Interviewer: A methionine near the target's C-terminus lies against two of the binder's helices. The target is Chlamydia 6-phosphogluconolactonase: MATLINFNDTNKLLLTKQPSLFIDLASKDWIASANQAIKQRGAFYVALSGGKTPLEIYKDIVINKDKLIDPSKIFLFWGDERLAPITSSESNYGQAMSILRDLNIPDEQIFRMETENPDGAKKYQELIENKIPDASFDMIMLGLGEDGHTLSLFSNTSALEEENDLVVFNSVPHLETERMTLTFPCVHKGKHVVVYVQGENKKPILKSVFFSEGREEKLYPIERVGRDRSPLFWIISPESYDIADFDNISSIYKMDIL

The starting design is an 86-residue minibinder: SDKEEYEKLKEKLEKKVDEVVERVKELGEEKIDVKAYRMFLGTYGLVMYHASILEVAGDPKAVLNALKTYEKKMKEAIKIVLKKAQ

How do they meet?

Designer: That methionine, Met255, belongs to a stretch covered by binder helix 3. Helix 2 crosses the target's strands and reaches its neighbouring helices. All the complexes are models, and the binding outcomes are predictions drawn from them.

Interviewer: What does A36M+L54M+A77Y do?

Designer: It scores far below the start. On helix 3, Tyr77 adds packing and a backbone hydrogen bond to target Ile252. On helix 2, Met54 loses leucine's contact with target Leu258, and Met36 loses alanine's faint contact with target Tyr253. No single mutation can be blamed.

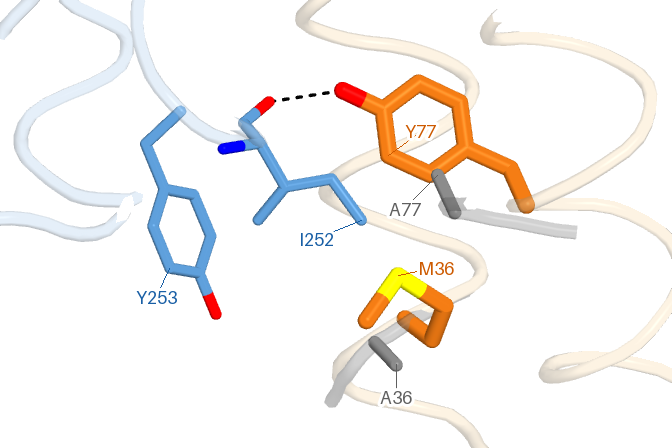
A77Y and A36M near target Ile252 and Tyr253, with old side chains gray, new ones orange and target residues blue. In every panel, a dashed line is a polar contact in that particular model; the description keeps to bonds found in a majority of the models.

Interviewer: And A66L, on helix 3?

Designer: Predicted affinity rises. Alanine hardly reaches target Met255, whereas leucine rests against it, probably burying more nonpolar surface. Although binder Leu54 loses target Leu258, A66L is carried forward as the running best.

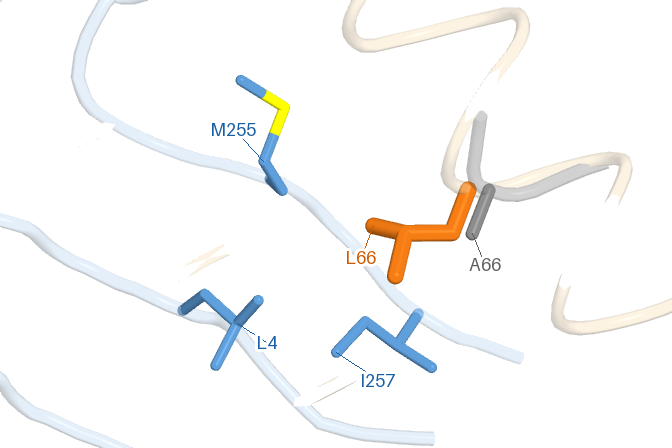
A66L beside target Leu4, Met255 and Ile257.

Interviewer: What about adding R38K+K73S+E76Q?

Designer: That is predicted to weaken binding. Lys38 forms a salt bridge with target Asp228, where arginine only grazed Asp9, and Gln76 keeps target Ile252. But the short Ser73 loses lysine's hydrogen bonds to the target backbone at Ser251 and Lys254, and binder Leu66 shifts from target Met255 to Ile257. Either loss could matter.

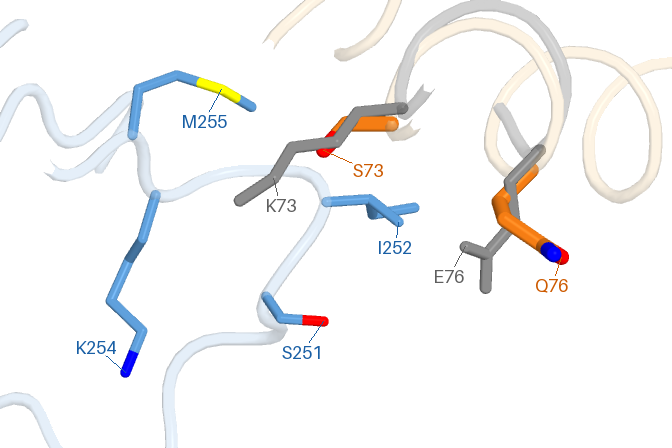
K73S and E76Q beside target Ser251, Ile252, Lys254 and Met255.

Interviewer: How does M39L fare on helix 2?

Designer: It scores below the running best. Leucine keeps the backbone hydrogen bond to target Asn6 and the contact with Tyr253, but stops packing against Asn6 and Asn8. Methionine's longer, flexible chain seems better able to span them.

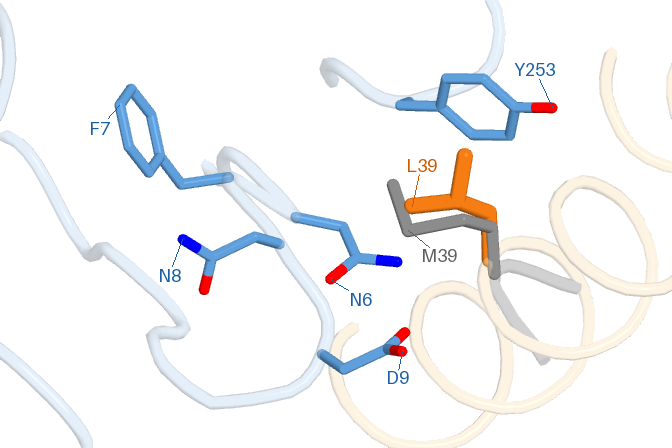
M39L near target Asn6, Asn8 and Tyr253.

Interviewer: And nearby A36R?

Designer: Predicted affinity is about level, so Ala36 stays. Both side chains merely brush target Tyr253, suggesting a peripheral position.

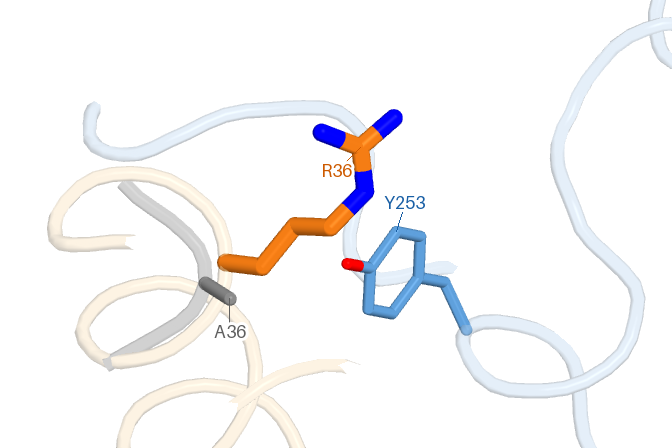
A36R beside target Tyr253.

Interviewer: What happens with L46R+K73H+E76K?

Designer: Predicted affinity falls sharply. The mutant cannot be placed reliably, so its contacts are unknown. Binder Leu46 sits among target Leu4, Ile5, Asn6, Lys12 and Phe233. Burying a positive charge there is plausibly costly, though the two helix 3 mutations may contribute.

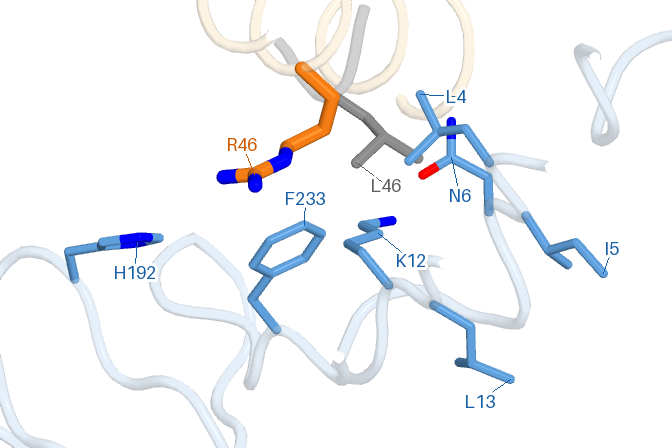
L46R with target Leu4, Asn6, Lys12 and Phe233.

Interviewer: And L46F+A57I+K73N?

Designer: It roughly ties the running best and isn't kept. Phe46 retains leucine's partners and adds target Leu13, Ile57 meets target Lys28 more fully than alanine, and Asn73 preserves lysine's backbone hydrogen bonds. Losses elsewhere, including binder His50's contacts with target Leu25 and Ile257, may offset the gains.

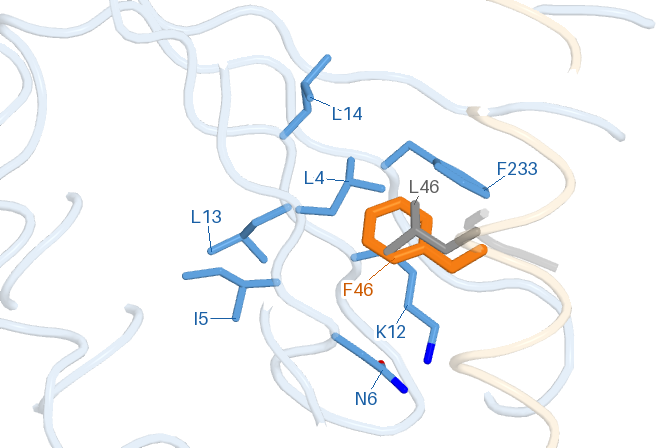
L46F among target Leu4, Lys12, Leu13 and Phe233.

Interviewer: How about L46V+I53Y+K73N?

Designer: This mutant scores below the running best. The smaller Val46 keeps target Leu4 and Lys12 but loses Ile5, Asn6 and Phe233. Tyr53 trades target Asp29 for Leu25, and Asn73 keeps its hydrogen bonds but leaves target Met255. An underfilled pocket around binder position 46 is one possible cause.

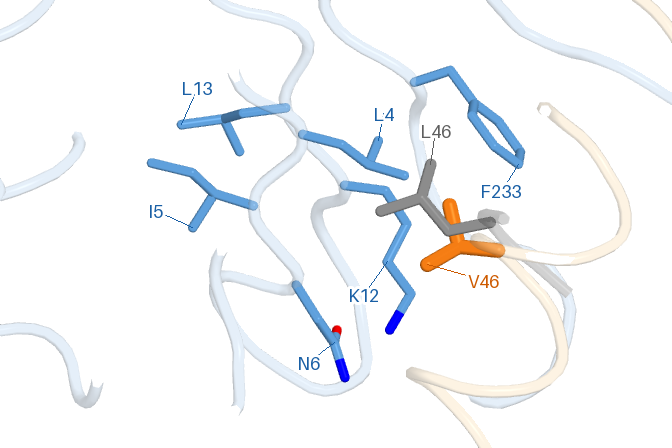
L46V among target Leu4, Asn6, Lys12 and Phe233.

Interviewer: What does G42N do on helix 2?

Designer: Predicted affinity falls. Like glycine, asparagine only skims target Asn6 and Lys12, now also Asp9. Meanwhile binder Met39 loses target Asn8, and binder Leu46 loses target Ile5. A side chain here may disturb the helix's close approach.

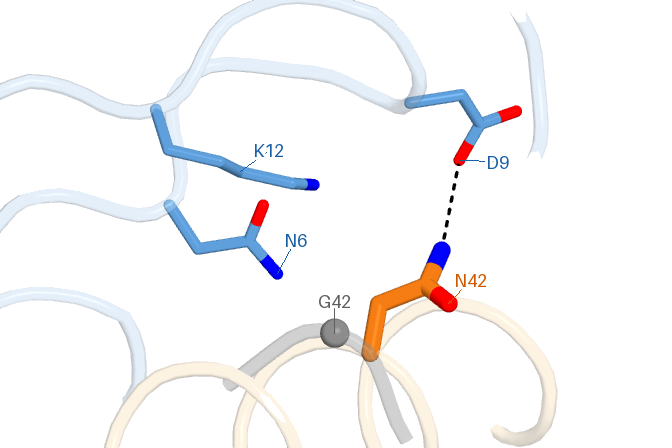
G42N near target Asn6, Asp9 and Lys12.

Interviewer: And G42T+L46I+V47Y?

Designer: It is predicted to weaken binding greatly. Thr42 gains a hydrogen bond to target Asn6, but Ile46 retains only target Leu4 and Asn6. Tyr47 leans on target Met255 while binder Tyr70 loses it. Crowding, or branching close to the helical backbone, might explain this.

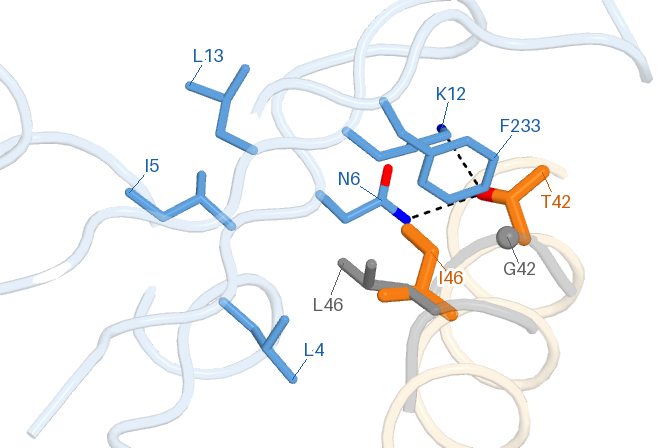
L46I and G42T near target Leu4, Asn6, Lys12 and Phe233.

Interviewer: What about R38M alone?

Designer: It scores below the running best. Both side chains only graze target Asp9 from helix 2, so the contacts don't explain it. Arginine forms a salt bridge there in the starting model, so losing the charge may matter.

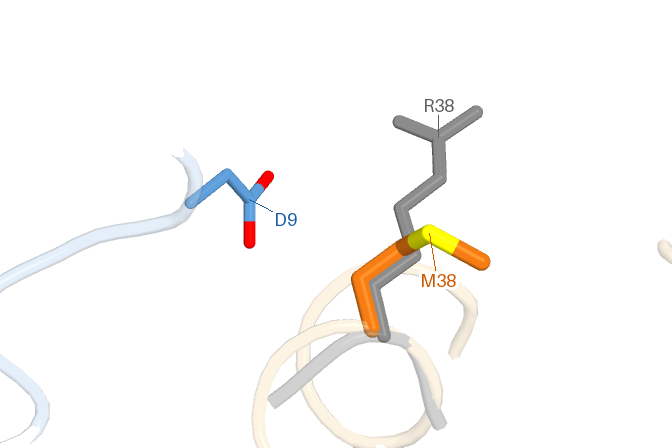
R38M beside target Asp9.

Interviewer: And K73R?

Designer: Predicted affinity falls despite the conserved charge. Arginine keeps the backbone hydrogen bond to target Ser251 but loses the one to Lys254, and binder Leu66 comes off target Met255. Geometry seems to count for more than charge here.

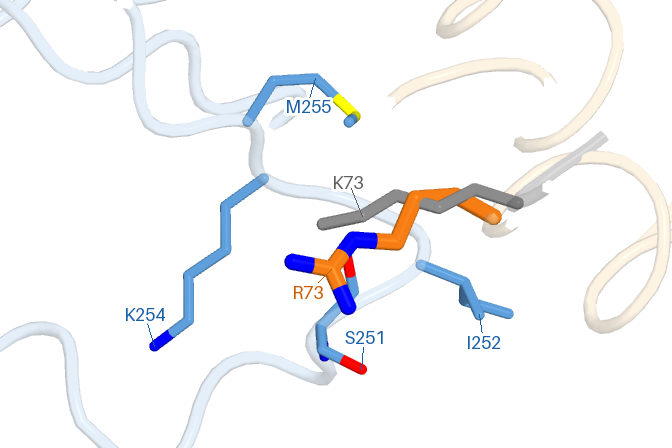
K73R beside target Ser251, Ile252, Lys254 and Met255.

Interviewer: How does Y70D+K73F+E76Q fare?

Designer: It scores far below the running best. Phe73 still lies against target Ile252 and Met255, but its ring cannot supply lysine's hydrogen bonds. Asp70 replaces an aromatic ring with a charge beside that methionine, probably a poor match. Gln76 loses target Ile252, and binder Leu66 loses Met255.

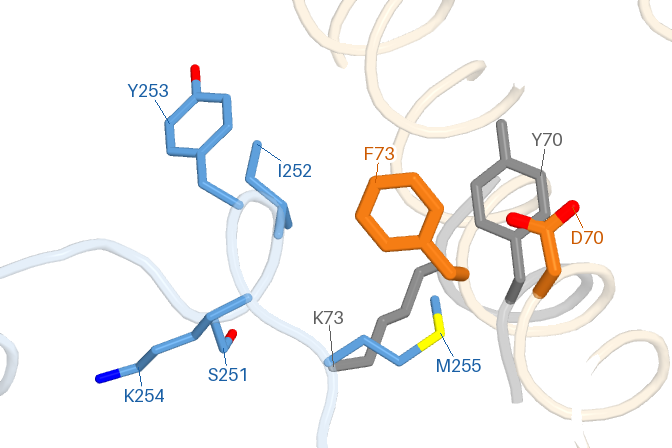
K73F and Y70D near target Ser251, Ile252, Lys254 and Met255.

Interviewer: And T43L, on helix 2?

Designer: It is predicted to weaken binding. Threonine hydrogen-bonds to target Asn6, while leucine makes only glancing contact with Asn6, Ile252 and Tyr253. New helix 3 contacts apparently fail to make up for the missing hydroxyl.

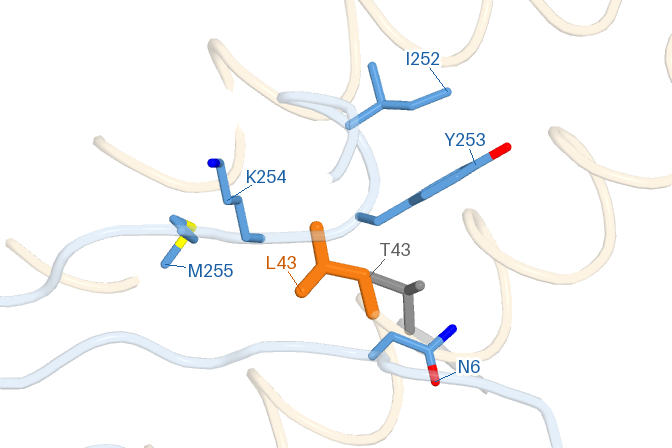
T43L near target Asn6, Ile252 and Tyr253.

Interviewer: What does E14K+Y49M+A57R do?

Designer: It scores above the running best and replaces it. Where alanine scarcely reached target Lys28, Arg57 lies along Lys28 and Asp24 and forms a salt bridge with the latter. Met49 gives up tyrosine's hydrogen bonds to target Asp29 and His192 but keeps Phe233. Position 14, on binder helix 1, has no stable target contact either way. The salt bridge is a plausible contributor, but no mutant isolates it.

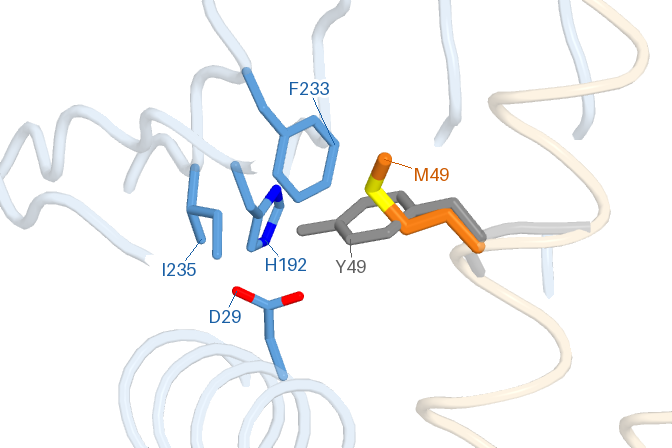
Y49M near target Asp29, His192 and Phe233.

Interviewer: Which design is best overall?

Designer: The one carrying E14K+Y49M+A57R+A66L, whose interface is confidently predicted: SDKEEYEKLKEKLKKKVDEVVERVKELGEEKIDVKAYRMFLGTYGLVMMHASILEVRGDPKAVLNLLKTYEKKMKEAIKIVLKKAQ

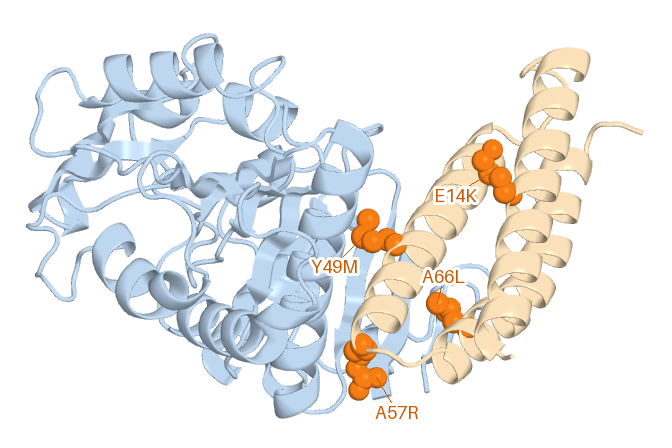
The final complex, with the target pale blue, the binder pale orange and side chains that differ from the start as orange spheres.

Interviewer: So what does this target want from a binder?

Designer: On helix 3, the predictions favor Leu66 and Tyr70 covering target Met255, with Leu66 the only gain shown in isolation. They also favor a donor at binder position 73 that reaches the target backbone at both Ser251 and Lys254.

On helix 2, they favor Arg38 near target Asp9, a flexible Met39, a tiny Gly42, and Thr43's hydroxyl for target Asn6. Binder position 46 suits a sizeable hydrophobe, leucine or perhaps phenylalanine. Met49 against target Phe233 and Arg57 against target Asp24 are supported only as part of a combination.

They argue against shortening binder Met39, enlarging Gly42, or making positions 38 and 43 nonpolar. Less certainly, because the evidence comes from combined mutations, they disfavor charge at 46 or 70, valine or isoleucine at 46, and serine or phenylalanine at 73.